Mutating a minibinder against a Streptomyces DUF2690 protein

A tryptophan on a β-strand is the landmark of the site considered here, on a DUF2690 domain-containing protein from Streptomyces. Around it lie neighbouring strands, loops and a short helical stretch near the C-terminus. Structures and outcomes alike are computed, not measured, with each effect inferred by comparing modelled interfaces.

Target sequence: MATGLLAGMLIGAPASQGEPLTRGSLTKCSGFECRNKDSQRMECHIGVWTAAAAKVDGVHLELRYSPRCGAAWARITEGQVGDTARVEGPHNHSAARSITYDRDTYSPMVEAPYPAAARACVVLKDGGKEVCTPQGGASPLPAAVTDESKP

Starting minibinder, 67 residues: MRRRIRAAIARLDDPASRARARALLRAAADGRVSIRRYNGNGDGELTLRATDPSGNFLQSVVLDLRQ

Backbone model:
Amino acid sequence: MATGLLAGMLIGAPASQGEPLTRGSLTKCSGFECRNKDSQRMECHIGVWTAAAAKVDGVHLELRYSPRCGAAWARITEGQVGDTARVEGPHNHSAARSITYDRDTYSPMVEAPYPAAARACVVLKDGGKEVCTPQGGASPLPAAVTDESKP
Amino acid sequence: MRRRIRAAIARLDDPASRARARALLRAAADGRVSIRRYNGNGDGELTLRATDPSGNFLQSVVLDLRQ
């Protein structure tokens, strides 16, 4: 290894002076690095939005997308113990978590770097119904949110 | 209270997240959506959840009010 040349170049260090962002150190993972990790522990949940949603038998399902981490996960609410939140991402990767107490849970993350898409699914307890969202990611806002009328 | 929400939106480090949150507030001010506020599981987290006039879910965003 040309350690002396790399150290002598230290190009990374001088170049980094133009970008050093304290806030950048708050992102603990990006894209692939986020697979199977917890969105709150990785601080991906701040600024997250709901990229897609669905509902089944009163259970609310959201696909949550984190632009700062390039990752997505599924969240379910109004469920019951045994209901499972699952997220499916690119390269056939998925992650899931079941409600074990209360009425909600969220899955671990899958990678979803722009422009990749993911989708969320809920599987109701005891081999029950399965419903999935449409695919989503860094998609446009719904028209009702963006404008009083169509653009 | 509304001022705290606007400040939290400005602190988001991602431009897309800021734009979406601001668009939600504009749509609510124009009467195009209704917004409800939910405390998150963590202290200082706030979820803004928007529905259309029929009560159908449209969008949500998570803000950090701890600053």

In the starting model, the binder's third strand pairs with the target's backbone at G47 and V48, while its second helix lies against target W49, L141 and V145. All mutations are in the binder, and each mutant is made from, and compared with, the best design so far, called the working design.

1. The first mutant combines D43E, S54A and S60D. The loop residues D43 and S54 have no steady target contact, while S60, on the third strand, hydrogen bonds to target T50 and E62. Checked in silico, it looks like a large upgrade, and all three mutations enter the working design. D60 bonds to the side chain and backbone of target T50 and forms a salt bridge with target R64, although binder F57 loses target A53. With the other two positions still out of contact, the aspartate is the likeliest contributor, but it is not tested alone.

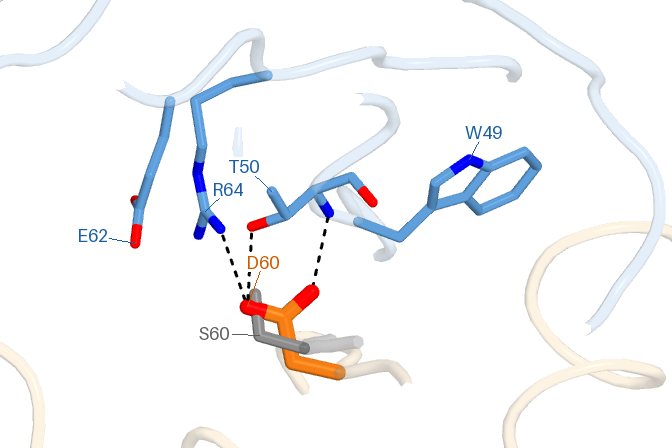
S60D beside target W49, T50, E62 and R64, with the old side chain gray, the new one orange and target residues blue. Here and below, any dashes link polar atoms that lie close in one sampled model; a bond that most other predictions lack is treated as absent in the text.

2. V61Q replaces a third-strand valine that rests on target G47. The mutation is predicted to impair binding severely and is dropped. No reliable pose emerges. Valine favors β-structure, so a flexible, polar glutamine may unsettle the strand that pairs with the target.

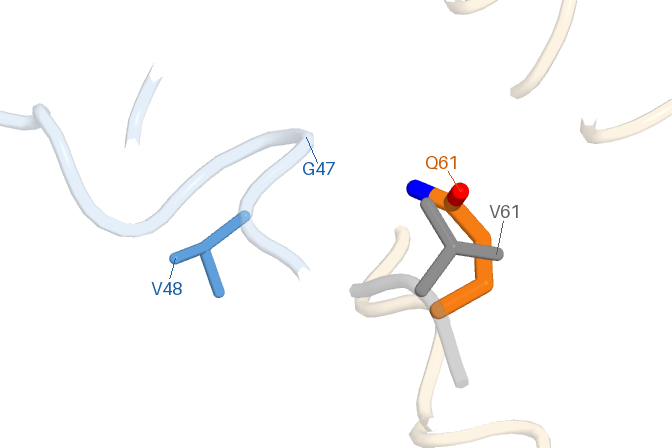
V61Q laid onto the earlier pose, near target G47 and V48.

3. D13E, R20Y and V62E come together. Loop residue D13 forms a salt bridge with target R68; helical R20 lies against target W49 and L141 and bonds to the S139 backbone; V62 pairs with target G47 and V48. Predicted affinity worsens sharply, and none is kept. E13 and Y20 preserve their predecessors' contacts, but the pose shifts. E62 keeps the backbone pairing and trades packing on target V48 for a salt bridge with target R64. That may be a poor exchange, though no mutation can be singled out.

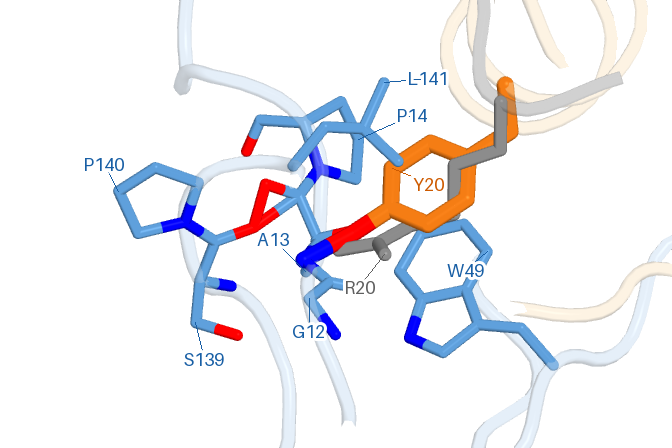
R20Y with target W49, S139, P140 and L141.

4. R18Y alters a second-helix residue with no steady target contact. Carrying it, the binder is expected to bind about as well as the working design, which stays unchanged. The tyrosine also finds no partner. Binder D60 loses its salt bridge with target R64, suggesting that this pair is not decisive by itself.

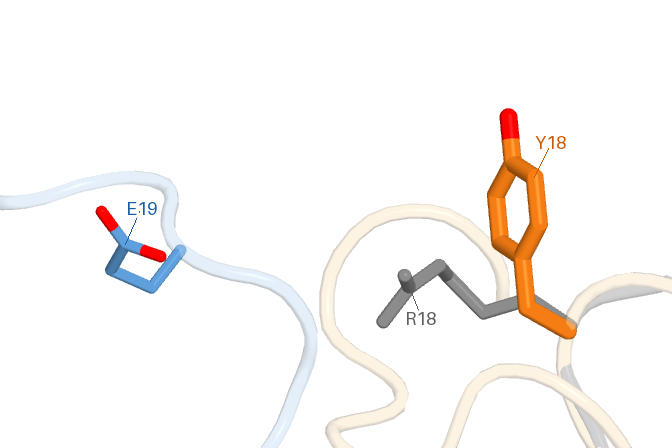
R18Y near target E19.

5. D30P and R32F change the end of the second helix and the following loop. D30 sits near the like charge of target E148, while R32 bonds to the backbone of target A144 and V145 and touches D147 and E148. In silico, the pair looks like a large downgrade and is set aside. The model cannot place the binder with confidence. Proline may distort the helix, and phenylalanine cannot donate arginine's hydrogen bonds.

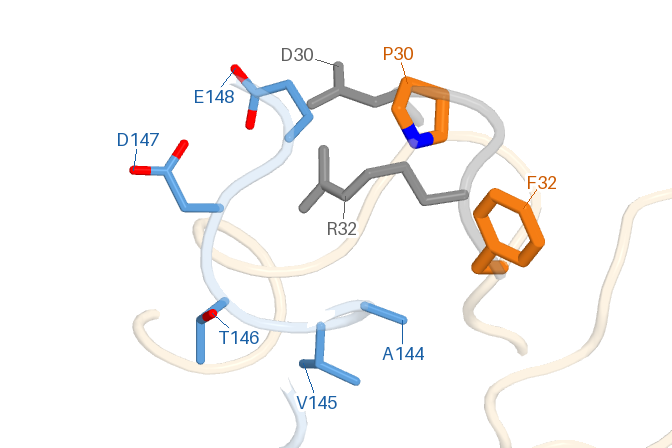
R32F and D30P laid onto the earlier pose, beside target A144 to E148.

6. D14Y, D30S and D64I remove three aspartates: D14 in a loop against target P67 and R68, D30 near target E148, and third-strand D64 against target I46. Together they are predicted to weaken binding greatly and are discarded. Y14 touches target L21, T22 and R68, S30 has no steady partner, and I64 stays on I46. Binder R32 loses its hold on target V145 and E148, and D60 its salt bridge. The damage appears spread across the interface and cannot be assigned to one mutation.

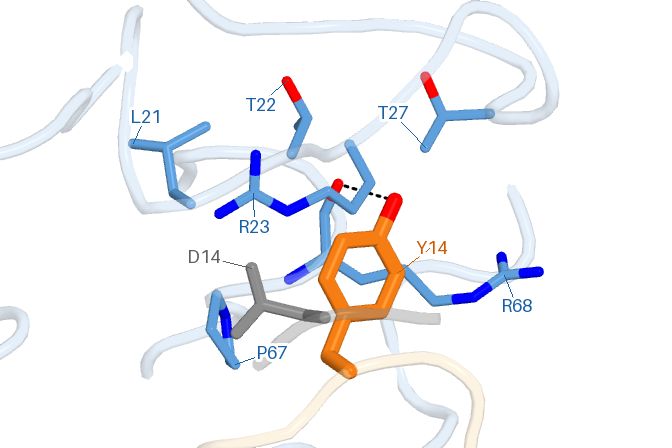
D14Y among target L21, T22, P67 and R68.

7. D14N and D60L replace the aspartate against target P67 and R68 and the one engaging target T50 and R64. Modelled affinity falls steeply, so the working design stands. No dependable pose is found. Leucine's side chain can neither hydrogen bond to threonine nor pair with arginine, a plausible cause, although the lost charge at binder position 14 may also matter.

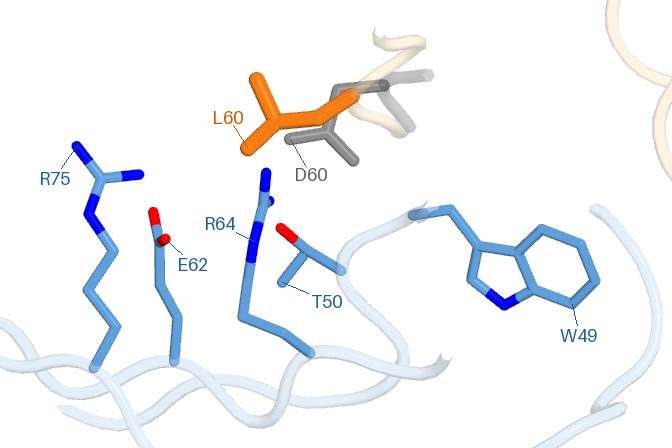
D60L laid onto the earlier pose, with target T50, E62, R64 and R75.

8. R18E and R20N both fall in the second helix, where R18 lacks a steady contact and R20 meets target W49, L141 and S139. With them, the binder is expected to be far weaker, and neither is retained. Its placement becomes uncertain. Asparagine is probably too short to cover the tryptophan as arginine does, and it favors helices less, but the glutamate may contribute too.

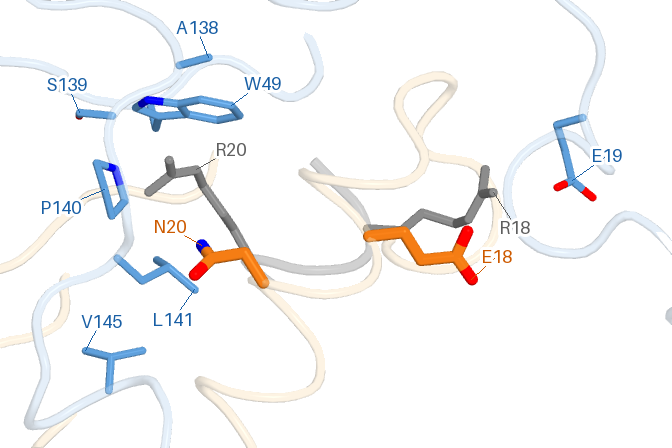
R20N and R18E laid onto the earlier pose, near target E19, W49, S139 and L141.

9. D30E lengthens the helical residue near target E148, and I35L alters a first-strand residue with no steady target contact. The computed comparison shows an upgrade, and both join the working design. E30 still faces a like charge, now target D147, and L35 remains out of contact, while binder L58 gains packing on target P142. Glutamate's greater helix propensity or subtle repacking could help, but the new side chains' contacts do not explain the gain.

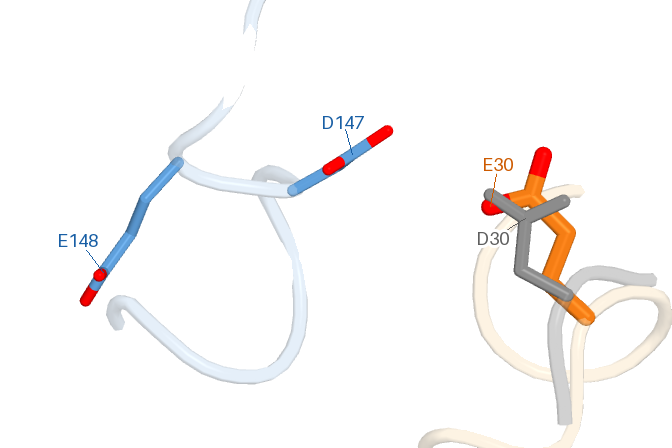
D30E near target D147 and E148.

10. R20Q changes only the arginine that meets target W49, L141 and S139. It is predicted to impair binding heavily and is not adopted. Glutamine still touches W49 and L141 but loses the S139 bond, and binder R32 loses its bond to target V145. Binder E45 and Q59 gain bonds to target H45 and T50, respectively. Arginine's length and positive charge probably suit the tryptophan's aromatic face in a way that mere contact does not reproduce.

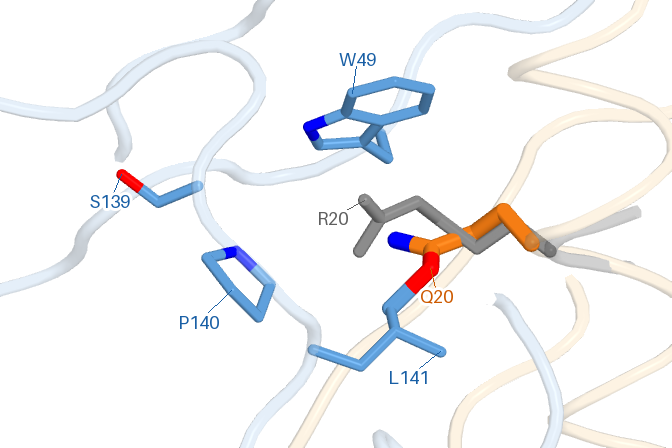
R20Q with target W49, S139, P140 and L141.

11. N41Q, Q59N and V61Y are combined. Loop residue N41 grazes target Q40; on the third strand, Q59 lies against target W49 and L141, and V61 against G47. Predicted affinity is much worse, and all three are dropped. The model settles on no convincing pose. A second replacement of V61 with this result hints that the position needs a compact, strand-favoring residue, although the other mutations cloud the inference.

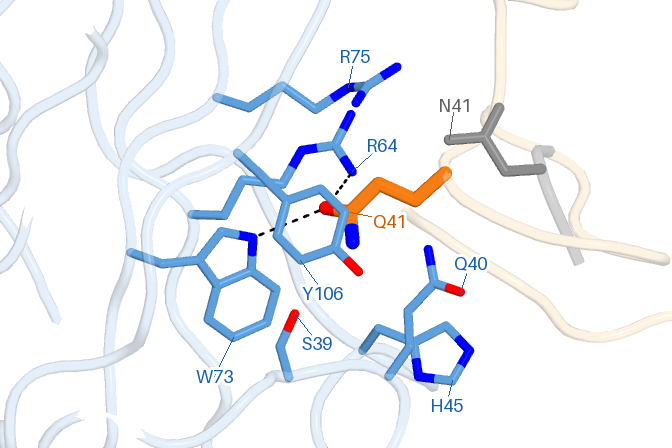
N41Q near target Q40, H45 and R64.

12. L58A shortens a third-strand leucine that contacts target P142 and V145. Carrying it, the binder is predicted to be much weaker than the working design, which keeps its leucine. Alanine makes no steady target contact. The simplest reading is that this nonpolar patch needs a hydrophobic side chain long enough to reach it.

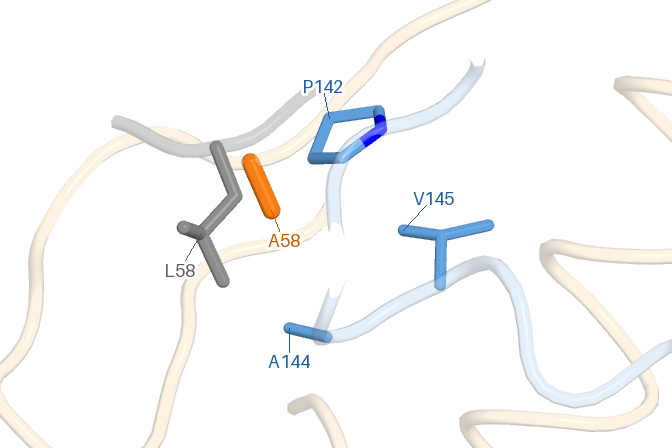
L58A opposite target P142, A144 and V145.

13. R32L replaces the loop arginine that bonds to the backbone of target A144 and V145 and now forms a salt bridge with D147. Checked in silico, it looks like a downgrade and is left out. Leucine finds no steady partner and the pose shifts, taking binder L24 and A27 off target V145 and binder L58 off P142. The arginine probably caps the exposed carbonyls at the end of the target's short helix, holding the nearby hydrophobic contacts in place.

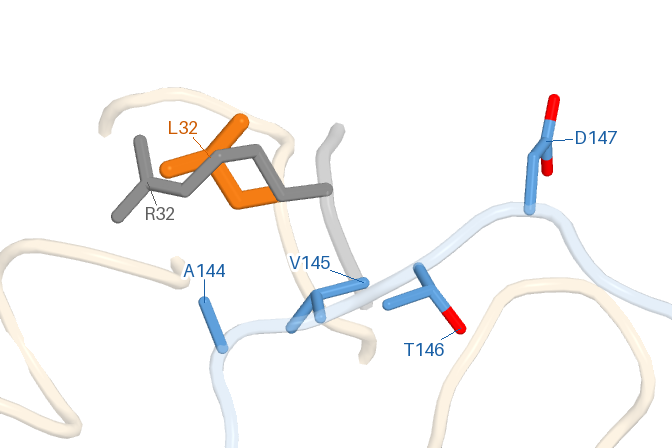
R32L beside target A144, V145, T146 and D147.

14. V33P changes a loop residue touching target A144, while D60S restores serine where aspartate engages target T50 and R64, close to the like charge of E62. The pair is predicted to reduce binding drastically and is discarded. No trustworthy pose results. The starting design had a modelled pose with S60, so proline may be distorting the loop beside binder R32, perhaps compounded by the loss of aspartate.

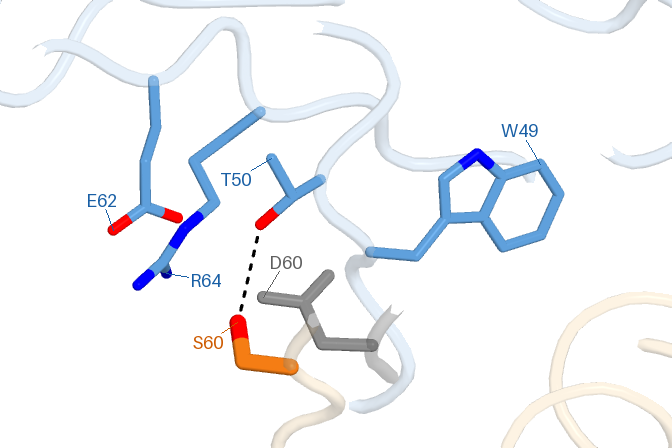
D60S with target W49, T50, E62 and R64.

15. Q59A trims the third-strand glutamine lying against target W49 and L141. Predicted affinity improves, and the mutation is carried forward. Alanine only brushes target L141 and V145. Binder D13 gains contact with target L26, while binder R20 loses its S139 bond, which therefore seems dispensable. Removing a polar amide from nonpolar surroundings may relieve crowding or the cost of shedding water.

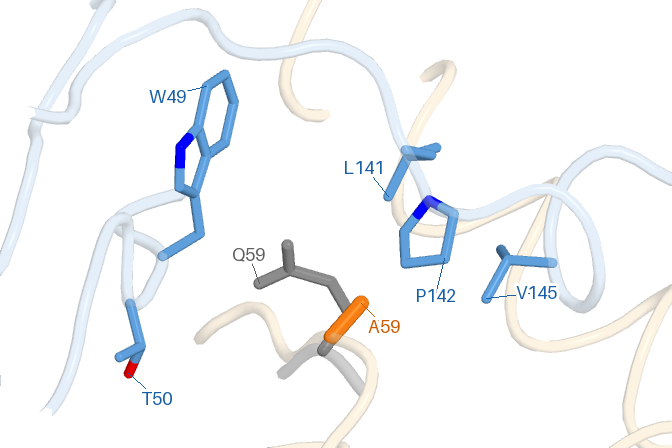
Q59A among target W49, T50, L141, P142 and V145.

16. D64K reverses the charge of the third-strand residue against target I46. With lysine there, the binder is expected to be far weaker, and the aspartate stays. K64 has no steady contact, the pose shifts, and binder D60 loses its salt bridge with target R64. A long, positive side chain may fit poorly near the target's arginines, though the contacts show no direct repulsion.

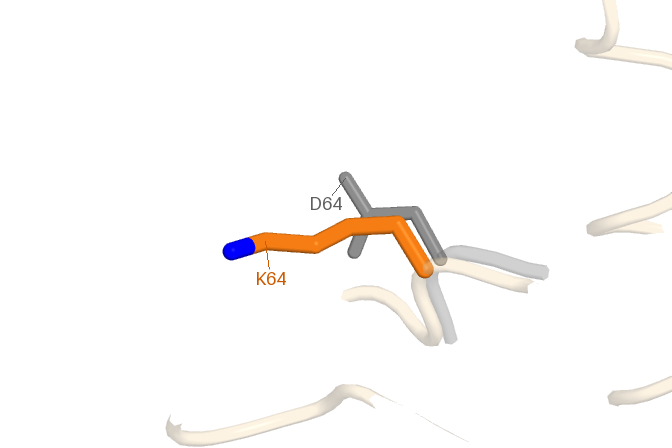
D64K, with the old binder laid onto the new pose and no target residue close enough to draw.

17. R32Y and V33I alter adjacent loop residues: R32 bonds to the backbone of target A144 and V145, and V33 rests on A144. In silico, this looks like a downgrade, and neither is kept. Y32 touches target K150 instead, and I33 only skims A144. Binder L58 gains target A144, while D13 loses target L26. The missing backbone bonds are the likely cost, as with R32L, though V33I is not separately assessed.

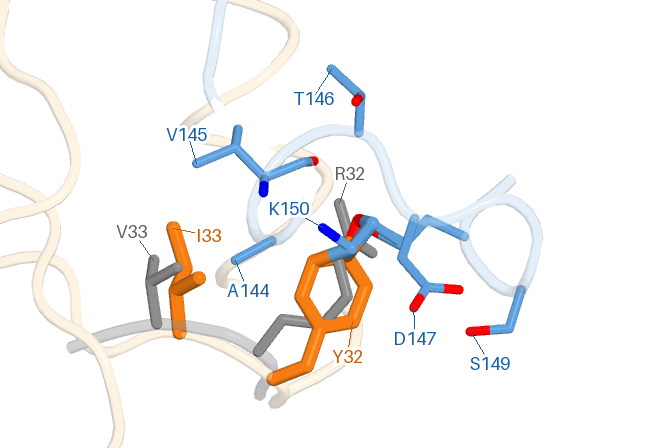
R32Y and V33I near target A144, V145, D147 and K150.

18. D14Y and R66F replace two loop residues, the first against target P67 and R68, the second without a steady contact. They are predicted to impair binding substantially and are not retained. Y14 keeps both contacts and F66 makes none, while binder D60 loses its salt bridge. The contacts explain little, although both mutants containing D14Y give up a negative charge near target R68.

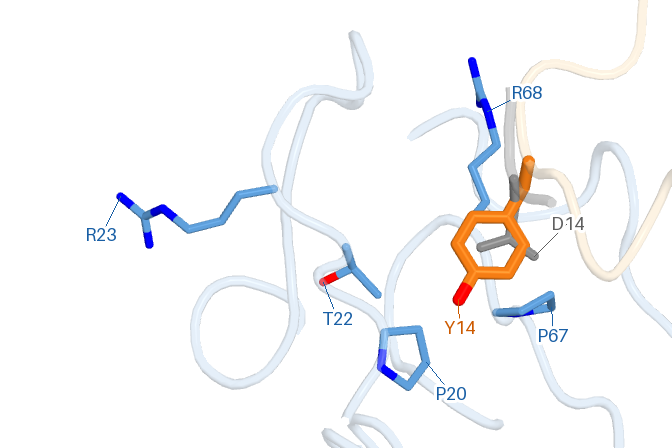
D14Y with target P20, T22, P67 and R68.

The best design overall is mutant 15, carrying D30E, I35L, D43E, S54A, Q59A and S60D. Its interface is modelled with confidence, and it is predicted to bind far better than the starting design.

Final sequence: MRRRIRAAIARLDDPASRARARALLRAAAEGRVSLRRYNGNGEGELTLRATDPAGNFLADVVLDLRQ

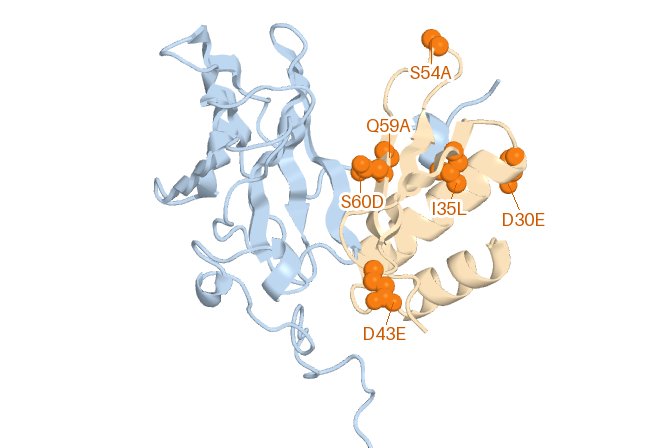
The whole final complex, with the target pale blue, the binder pale orange and side chains that differ from the start as orange spheres.

Against this target, the predictions favor a binder strand paired with target G47 and V48, with valines at binder positions 61 and 62. Along that strand they favor leucine at 58 to reach target P142 and V145, a small nonpolar residue at 59, and aspartate at 64 beside target I46. Aspartate at 60 appears to suit target T50 and R64, although it was only changed alongside other residues. Two binder arginines flank the hydrophobic patch, R20 on target W49 and L141, and R32 on the backbone of target A144 and V145, while binder L24 and A27 rest on V145. More tentatively, the predictions favor acidic residues at binder positions 13 and 14, near target R68. They disfavor replacing either arginine, shortening L58, or putting glutamine at 61 or lysine at 64. Prolines at 30 and 33 and tyrosine at 14 are also suspect, on evidence from combined mutations only.